Interviewer: The target is an iron-sulfur cluster assembly accessory protein from Nitrospirota.

Target sequence: MDATTTYPVVLTGNAIKEVKRIMSDNKIAGGGLRIGVTGGGCAGFTYTLNFDNEVRSDDQTYEVEGIKVIIDMKSALYLHGTTVDYTSGLTGGGFRFINPQAKGSCGCGSSFTA

Starting minibinder: DSEWEVFYQIETDEEVDEEIIREFREIVRRAAERGQGASPELIREFERLARRARRKGYRMQVTLIELQVNGRKFFFINLYIRRRSHQ

The predicted pose of the binder on its target:
């Protein structure tokens, strides 16, 4: 287990703006955003965004422009290198997860971004 | 009891085989009826569709995003699909 930690997830300016808008619209004090992954393997990943401030002892935390980002240790392994973006006005609004690890290396041959 | 509200978007820069799009929408409709957000069953359905799309010359990517704020649950299913000849 490597004790040296880099920040595994980068939020773009557009993503930061949208997170702040959601927090403001929902009157969330404290500004915590938990980013996670569920699932795994050939089936792909589901990304989770939870607005809360609860931090466990094995979480990674860091601050981006006033947003406290919280990532559990398991999710951090799968999210490493991920960029979270937000797009609007092109095909509608939505968060985008650009994760280099999402390309499967299993024998099923599916290309499925999680 | 509140269930996951399901939303989807389709992003492509070209015309896509109508069968693929119809099947994607049907998978989403069933997910909305289940109201449970992501599940292994749902992921397997998208995997099967992705394999069909690949055989027809497409690269298909589905991103599943579960968002929770103040007890409200939102499930986003974002399809990106394009012709593989653009490698």
């Amino acid at each position: 287990m490597d004790a040296t930690t880099t920040y595994p997830v980068v939020l773009t300016g557009n993503a930061i703006k949208e997170v702040k808008r959601i927090m403001s619209d929902n009157k969330i004090a404290g500004g915590g955003l938990r980013i996670g992954v569920t699932g795994g393997g050939c089936a792909g990943f589901t990304y989770t965004l939870n607005f809360d401030n609860e931090v466990r002892s094995d979480d990674q935390t860091y601050e981006v422009e006033g947003i406290k980002v919280i990532i559990d240790m398991k999710s951090a392994l799968y999210l490493h290198g991920t960029t979270v973006d937000y797009t609007s006005g092109l095909t509608g609004g939505g968060f985008r997860f650009i994760n280099p690890q999402a390309k499967g290396s299993c024998g099923c041959g599916s290309s499925f971004t999680a | 009891d509140s269930e996951w509200e399901v939303f989807y978007q389709i992003e492509t820069d070209e015309e896509v085989d109508e069968e693929i799009i119809r099947e994607f929408r049907e998978i989403v409709r069933r997910a909305a009826e289940r109201g449970q957000g992501a599940s292994p069953e749902l992921i397997r359905e998208f995997e099967r569709l992705a394999r069909r799309a690949r055989r027809k010359g497409y690269r298909m990517q589905v991103t599943l995003i579960e968002l929770q704020v103040n007890g409200r649950k939102f499930f986003f299913i974002n399809l990106y699909i394009r012709r593989r000849s653009h490698q």

Designer: All structures and effects on binding here are computer predictions, not measurements.

Interviewer: The first variant is Glu47→Ser + Ile65→Leu + Glu66→Arg. The binder's helical Glu47 touches the target's Ala43. On its second strand, Ile65 meets target Phe95 and Phe97, while Glu66 touches Thr46 and pairs with the backbone of Tyr47 and Leu49. What happens?

Designer: Predicted binding is weaker, so the starting design remains the incumbent. Leu65 reaches more of the target and Arg66 keeps the pairing, but Ser47 loses contact and binder Leu67 leaves target Phe51. Those losses may outweigh the gain.

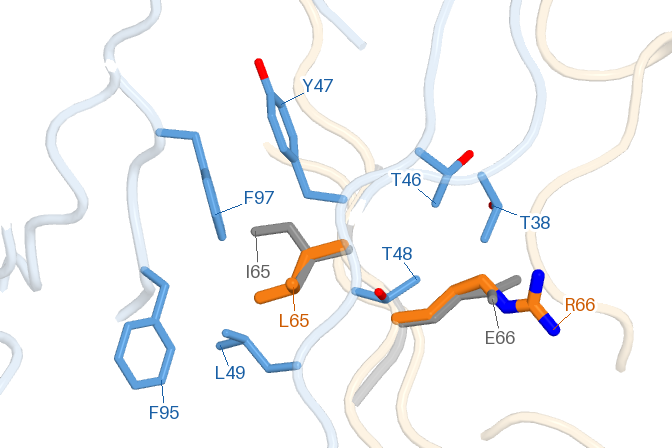
Ile65→Leu and Glu66→Arg near target Tyr47, Leu49, Phe95 and Phe97, with old side chains gray, new ones orange and target residues blue. Only one of the repeated predictions is pictured each time, with dashes for its possible hydrogen bonds; the text goes by what most predictions agree on, which may be fewer bonds.

Interviewer: What about Ile65→Phe + Tyr80→Trp? Ile65 lies against the target's two phenylalanines, and Tyr80, on the third strand, against its Arg96.

Designer: The calculation strongly disfavors it and finds no reliable bound arrangement. Both side chains grow, so crowding is plausible, though neither can be singled out.

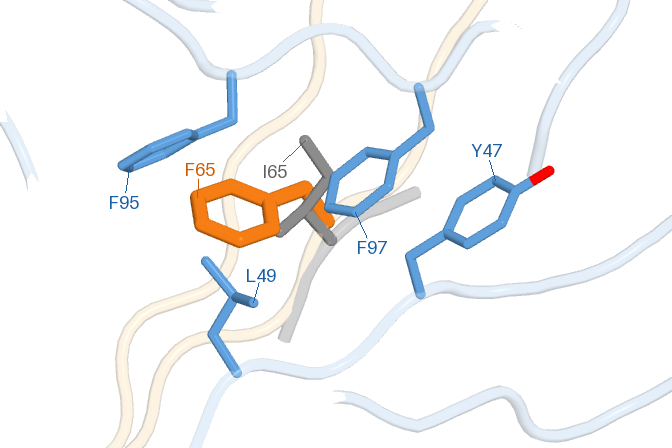
Ile65→Phe beside target Tyr47, Leu49, Phe95 and Phe97.

Interviewer: And Glu66→Val + Leu67→Asn? Glu66 pairs with the target's strand, and Leu67 rests on its Leu49 and Phe51.

Designer: Predicted affinity falls sharply, again without a trustworthy complex. Polar asparagine probably suits that hydrophobic patch poorly, but the valine could contribute too.

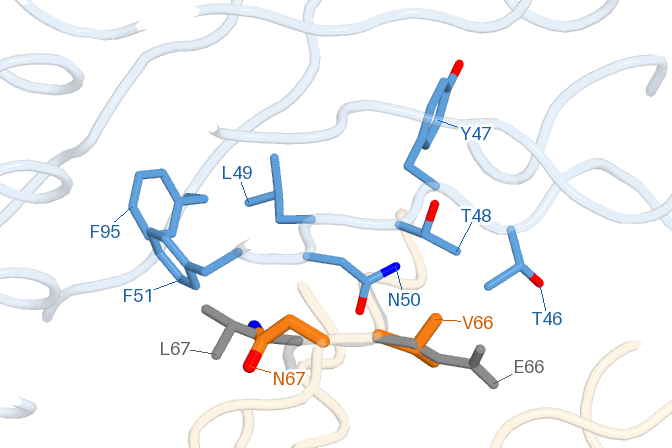
Glu66→Val and Leu67→Asn along target Thr46 through Phe51.

Interviewer: Next is Gln9→Arg + Ala38→Pro + Glu66→Tyr. First-strand Gln9 touches target Gly92 and hydrogen-bonds to Gly93. Ala38, in a loop, shares target Thr46 with Glu66.

Designer: It scores below the incumbent. Arg9 bonds to Gly92, Tyr66 adds Thr48, and Pro38 loses contact. The binder shifts, gaining bonds elsewhere but breaking the backbone pairing between its Gln68 and target Phe51, which may be the cost.

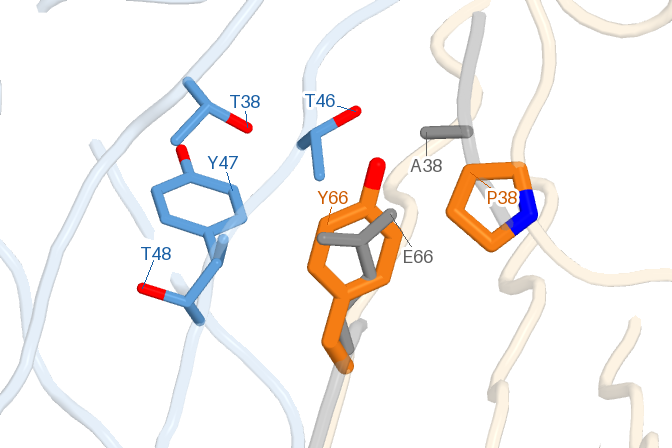
Glu66→Tyr and Ala38→Pro near target Thr46, Tyr47 and Thr48.

Interviewer: Consider Ile10→Glu + Ile43→Leu + Leu64→Ile + Asn70→Gln. Ile10 grazes target Thr91, and helical Ile43 touches Ala43 and Phe112. Leu64 meets Thr46 and pairs with Tyr47, while loop residue Asn70 bonds to Asn26's backbone.

Designer: The modelled interaction gets weaker, and the binder moves. Ile64 keeps its contacts and Gln70 adds target Ile28, but Glu10 has no steady partner and Leu43 only brushes Thr46. Loosening the helix's hold may matter.

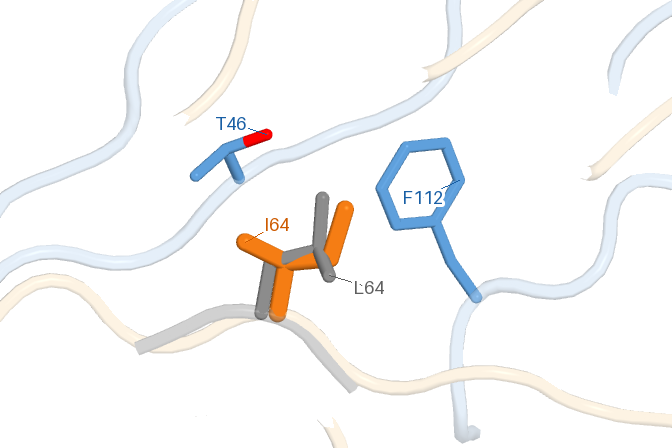
Leu64→Ile near target Thr46 and Phe112.

Interviewer: How about Glu11→Ala + Gln61→Lys? Glu11 skims target Thr91, and Gln61, on the second strand, hydrogen-bonds to target Thr113.

Designer: Predicted binding is essentially unchanged, and the incumbent stays. Ala11 still skims Thr91, while Lys61 only brushes Ser111 and Thr113. The lost bond apparently contributes little.

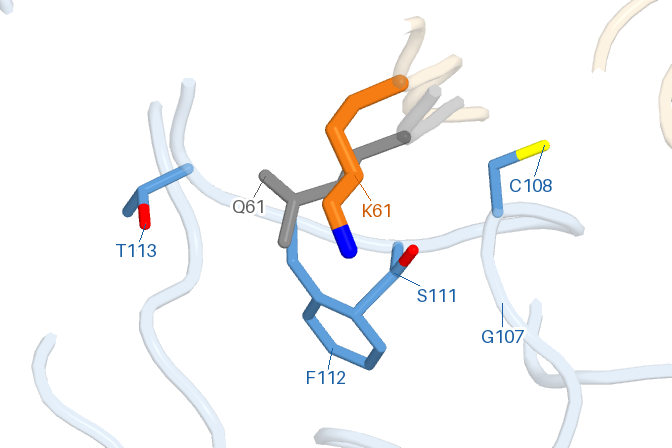
Gln61→Lys near target Ser111, Phe112 and Thr113.

Interviewer: Now Ile43→Arg + Arg59→Leu + Ile65→Val + Asn70→Arg. On the target, Ile43 touches Ala43 and Phe112, Arg59 grazes Ser111, Ile65 meets Phe95 and Phe97, and Asn70 bonds to Asn26.

Designer: Predicted affinity rises, making this the incumbent. In a shifted arrangement, Arg43 lies against Gly44, Leu59 grazes Gly109, and Val65 sits on Leu49 and Phe97. Arg70 bonds to the backbones of both Asn26 and Lys27 and touches Ile28. Arginine's reach and valine's compact, strand-friendly shape may both help, but the credit cannot be divided.

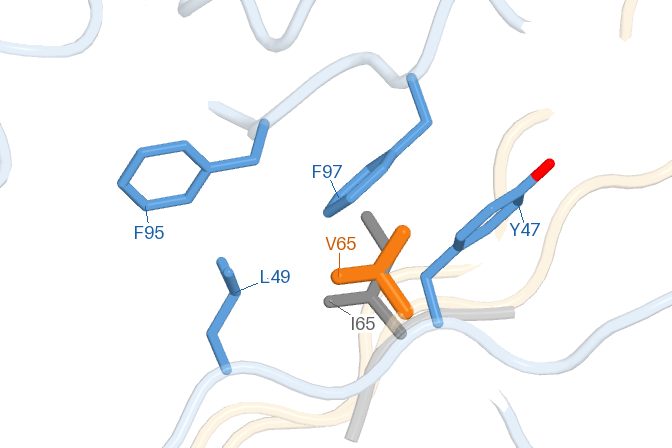
Ile65→Val among target Tyr47, Leu49, Phe95 and Phe97.

Interviewer: Then Thr63→Asn + Leu67→Met + Gln68→Arg, all on the second strand. Thr63 touches target Tyr47, Leu67 covers Leu49, Phe51 and Phe95, and Gln68 pairs with Leu49 and Phe51.

Designer: The calculation favors it, and all three carry forward. Asn63 adds a bond to Phe97's backbone, Met67 extends to Ile22, and Arg68 adds Asn50 while keeping the pairing. Binder Arg70 also gains a salt bridge with target Asp52. Flexible methionine plausibly fills the hydrophobic patch more fully, though it is not isolated.

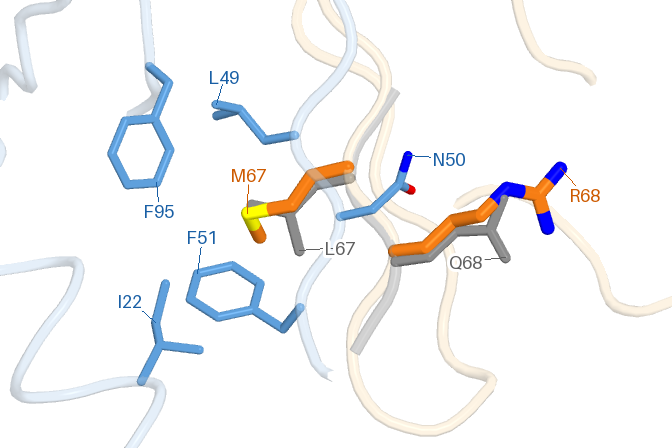
Leu67→Met and Gln68→Arg beside target Ile22, Leu49, Asn50, Phe51 and Phe95.

Interviewer: What of Met60→Thr + Glu66→Trp + Arg70→Tyr? Met60 grazes target Ser111, Glu66 touches Thr46 and pairs with its strand, and Arg70 holds Asn26, Lys27 and Asp52.

Designer: It scores far below the incumbent. Thr60 brushes Phe112, and Trp66 keeps the pairing and adds Thr48, but Tyr70 touches only Ile28. Losing the arginine's hydrogen bonds and salt bridge is a likely cause.

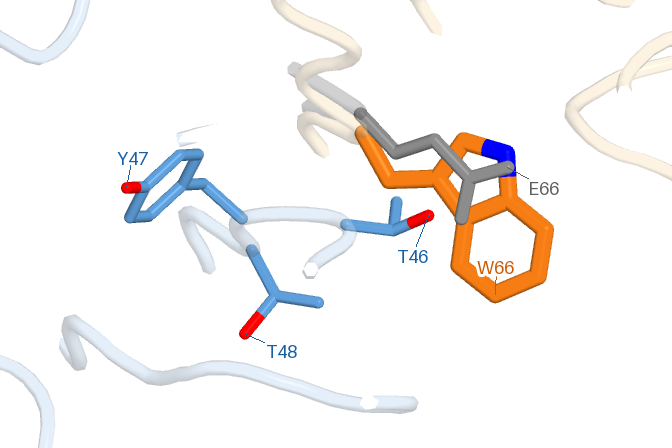
Glu66→Trp beside target Thr46, Tyr47 and Thr48.

Interviewer: Take Glu47→Asp + Tyr58→His + Arg68→Asp + Phe76→Trp. Glu47 grazes target Cys42 and Ala43, and Tyr58 has no steady partner. Arg68 pairs with Leu49 and Phe51, while third-strand Phe76 rests on Gly94 and Phe95.

Designer: It scores about level, so nothing is kept. The binder shifts, Asp47 bonds to the backbones of Cys42 and Ala43, and Trp76 adds a bond to Gly93. His58 stays uninvolved, and Asp68 trades its strand pairing for a bond to Asn50. Gains and losses may cancel.

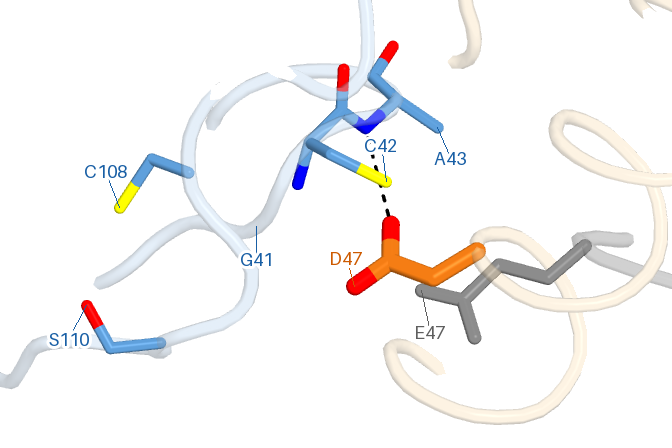
Glu47→Asp near target Gly41, Cys42 and Ala43.

Interviewer: And Glu33→Arg + Glu45→Gln? Both sit in binder helices without steady target contact.

Designer: Predicted affinity holds steady, and the incumbent remains. Neither new residue engages the target, which probably explains it, although binder Arg43 picks up target Phe112.

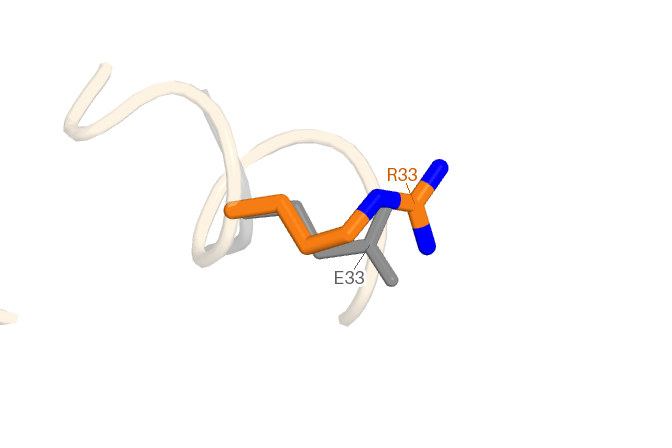
Glu33→Arg, with no target residue close enough to draw.

Interviewer: Next comes Glu47→Asp + Phe75→Leu. Glu47 lightly touches target Cys42 and Ala43, and third-strand Phe75 has no lasting contact.

Designer: The modelled interaction gets stronger, and this becomes the incumbent. Asp47 touches Gly41 and again bonds to the backbones of Cys42 and Ala43. Binder Arg43 gains a bond to target Gly44, and binder Arg51 meets Cys106, though a few contacts elsewhere fade. The shorter acid seems well placed for the loop's backbone amides. Leu75 makes no steady contact, but could act indirectly.

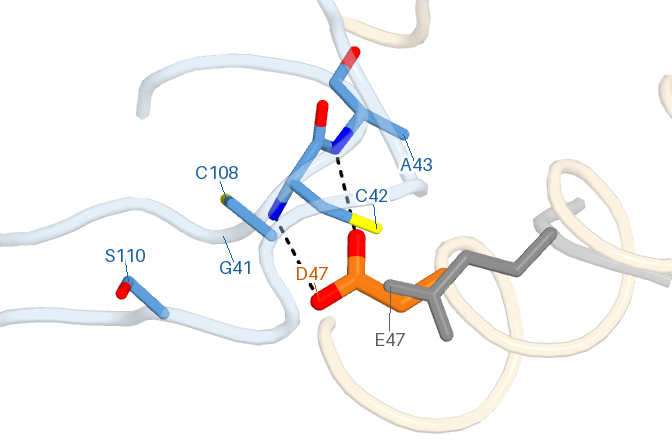
Glu47→Asp beside target Gly41, Cys42, Ala43 and Cys108.

Interviewer: What about Glu11→Trp + Arg43→Ser? Glu11 now forms a salt bridge with target Arg96. Arg43 lies along Gly40, Gly41 and Gly44, bonding to the backbones of Gly44 and Phe45.

Designer: Predicted affinity falls. Trp11 touches Thr87 and Arg96 but cannot form the salt bridge, Ser43 merely grazes Ala43, and binder Asp47 loses its backbone bonds. Glycines leave backbone exposed, and serine is probably too short to reach it.

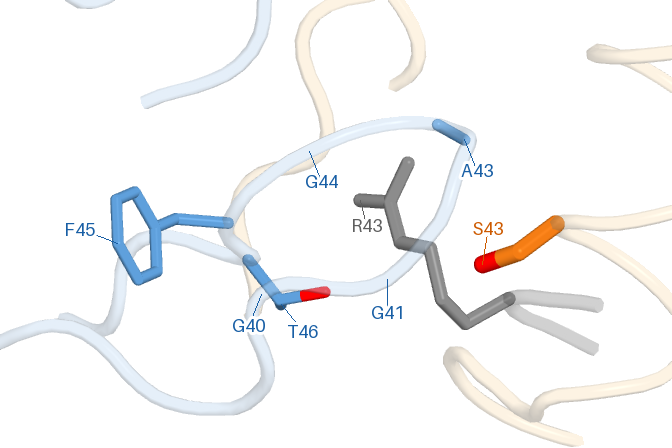
Arg43→Ser near target Gly40, Gly41, Gly44 and Phe45.

Interviewer: Consider Met60→Asp + Gln61→Glu + Asn63→Leu + Arg68→Tyr. Met60 now grazes target Ala43, and Gln61 bonds to Ala102. Asn63 bonds to Phe45 and touches Tyr47, while Arg68 pairs with Leu49 and Phe51.

Designer: This is disfavored by the calculation. Tyr68 keeps the pairing and Leu63 touches Tyr47 and Phe97, but Asp60 loses contact and Glu61 only skims Ser111. The binder shifts, and its Arg43 leaves Gly41 and Gly44. Hydrophobic contact apparently fails to repay the lost hydrogen bonds.

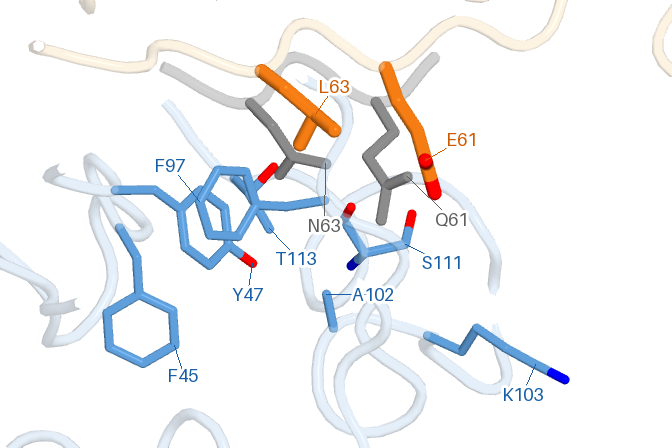
Asn63→Leu and Gln61→Glu near target Phe45, Tyr47, Phe97 and Ala102.

Interviewer: Then Glu3→Pro + Arg43→Lys + Glu45→Gln + Phe76→Tyr? Glu3 and Glu45 have no steady partners, Arg43 holds the target's glycine-rich stretch, and Phe76 covers its Gly94 and Phe95.

Designer: Predicted binding is weaker. Pro3 and Gln45 stay uninvolved, and Tyr76 adds Gly93. Lys43 bonds to Thr46 instead of the glycine stretch, and binder Asn63 loses its bond to Phe45. Positive charge alone seems insufficient, perhaps because arginine's flat tip can donate hydrogen bonds over a wider span.

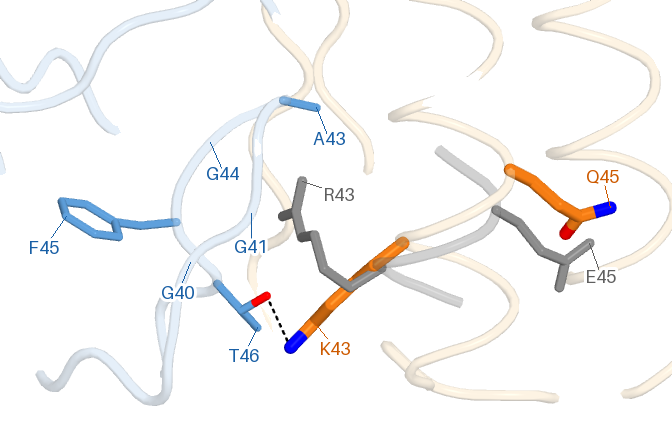
Arg43→Lys and Glu45→Gln, with target Gly40, Gly41 and Ala43 through Thr46.

Interviewer: How does Glu11→Ser + Arg43→Lys + Ala50→Leu + Phe76→Val fare? Glu11 bridges to target Arg96, Arg43 bonds to Gly44 and Phe45, helical Ala50 grazes Ala43 and Cys106, and Phe76 covers Gly94 and Phe95.

Designer: It scores below the incumbent. Ser11 keeps a hydrogen bond to Arg96, Lys43 again turns to Thr46, Leu50 loses contact, and Val76 hardly reaches its partners. Binder Asp47 also loses its bond to Cys42, so several losses probably add up.

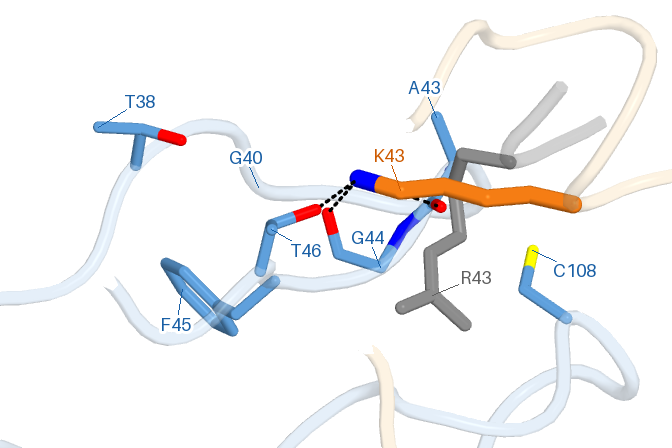
Arg43→Lys near target Gly40, Gly44, Phe45 and Thr46.

Interviewer: Now Arg43→Met + Arg51→Glu + Arg70→Leu. These arginines meet, respectively, the target's glycine stretch, its Cys106, and its Asn26, Lys27, Ile28 and Asp52.

Designer: The modelled interaction weakens. Met43 and Leu70 make only glancing contacts, and Glu51 has no steady one. Hydrophobic side chains cannot replace the polar bonds at 43 and 70, which likely contributes.

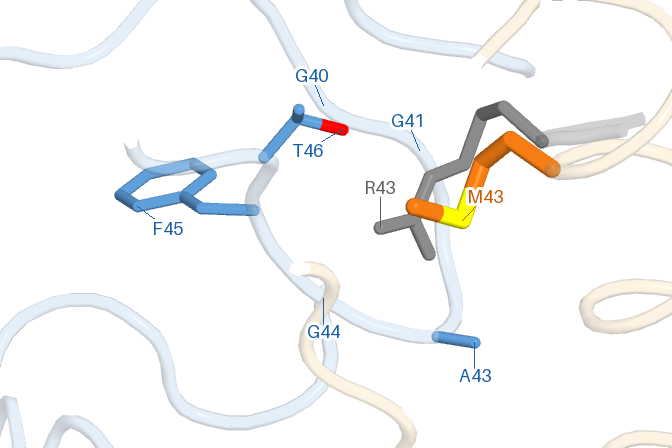
Arg43→Met beside target Gly40, Gly41, Gly44 and Phe45.

Interviewer: And Ala38→Leu + Val62→Thr + Phe76→Tyr? Ala38 skims target Thr46, second-strand Val62 pairs with Ala43's backbone, and Phe76 rests on Gly94 and Phe95.

Designer: Predicted affinity drops steeply. Leu38 settles against Thr46 and Thr62 adds a bond to Ala43, but Tyr76 loses Phe95. Binder Arg43 also loses Gly41, its close fit against Gly44 and its bond to Phe45. That may matter, though the contacts do not fully explain so large a drop.

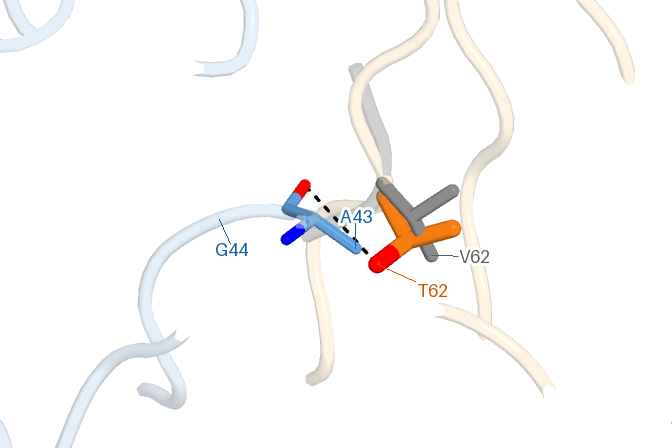
Val62→Thr beside target Ala43 and Gly44.

Interviewer: What about Val65→Phe + Arg70→Tyr? Val65 sits on target Tyr47, Leu49 and Phe97, and Arg70 bonds to Asn26, Lys27 and Asp52.

Designer: Predicted binding is much weaker. Phe65 adds Thr48 and Phe95, while Tyr70 touches Asn26 and Ile28 without the polar bonds. Binder Arg68 loses its pairing with Phe51, and binder Phe76 leaves Phe95. The ring at 65 may wedge the partners apart, but both replacements appear in earlier strongly disfavored variants, so either could be responsible.

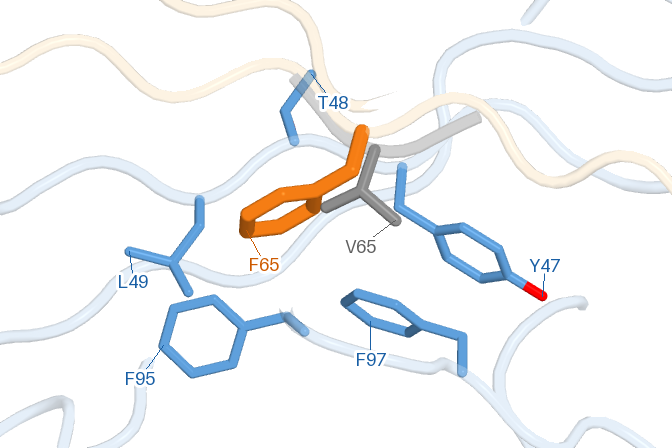
Val65→Phe among target Tyr47, Thr48, Leu49, Phe95 and Phe97.

Interviewer: Which design comes out best overall?

Designer: The incumbent carrying Ile43→Arg + Glu47→Asp + Arg59→Leu + Thr63→Asn + Ile65→Val + Leu67→Met + Gln68→Arg + Asn70→Arg + Phe75→Leu. It scores far above the start, with a confidently predicted interface.

Its sequence is: DSEWEVFYQIETDEEVDEEIIREFREIVRRAAERGQGASPELRREFDRLARRARRKGYLMQVNLVEMRVRGRKFLFINLYIRRRSHQ

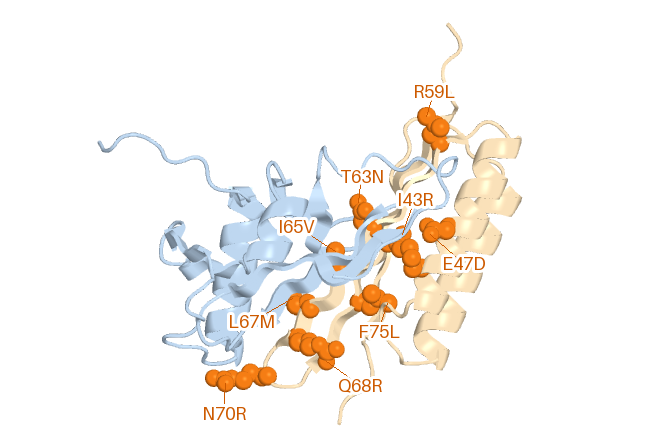
The final complex, with the target pale blue, the binder pale orange and side chains differing from the start as orange spheres.

Interviewer: What does this target want from a binder?

Designer: The predictions favor a strand, binder residues 62 to 68, paired with the target's backbone from Ala43 to Phe51. Along it, they favor compact Val65 and flexible Met67, with Val69 just beyond, against the hydrophobic surface of target Ile22, Tyr47, Leu49, Phe51, Phe95 and Phe97. Binder Phe76 adds cover over Gly94 and Phe95.

Polar anchors flank that core. Binder Arg43, Asp47 and Asn63 bond to exposed target backbone from Cys42 to Phe45. At the other end, binder Arg70 engages Asn26, Lys27 and Asp52, while binder Glu11 bridges to Arg96.

The predictions disfavor variants that replace either anchoring arginine, put an aromatic ring at 65 or a polar residue at 67, or swap out Glu66. Since replacements always come in groups, these preferences are inferences, but extra contact generally fails to pay when strand pairing or polar anchors are lost.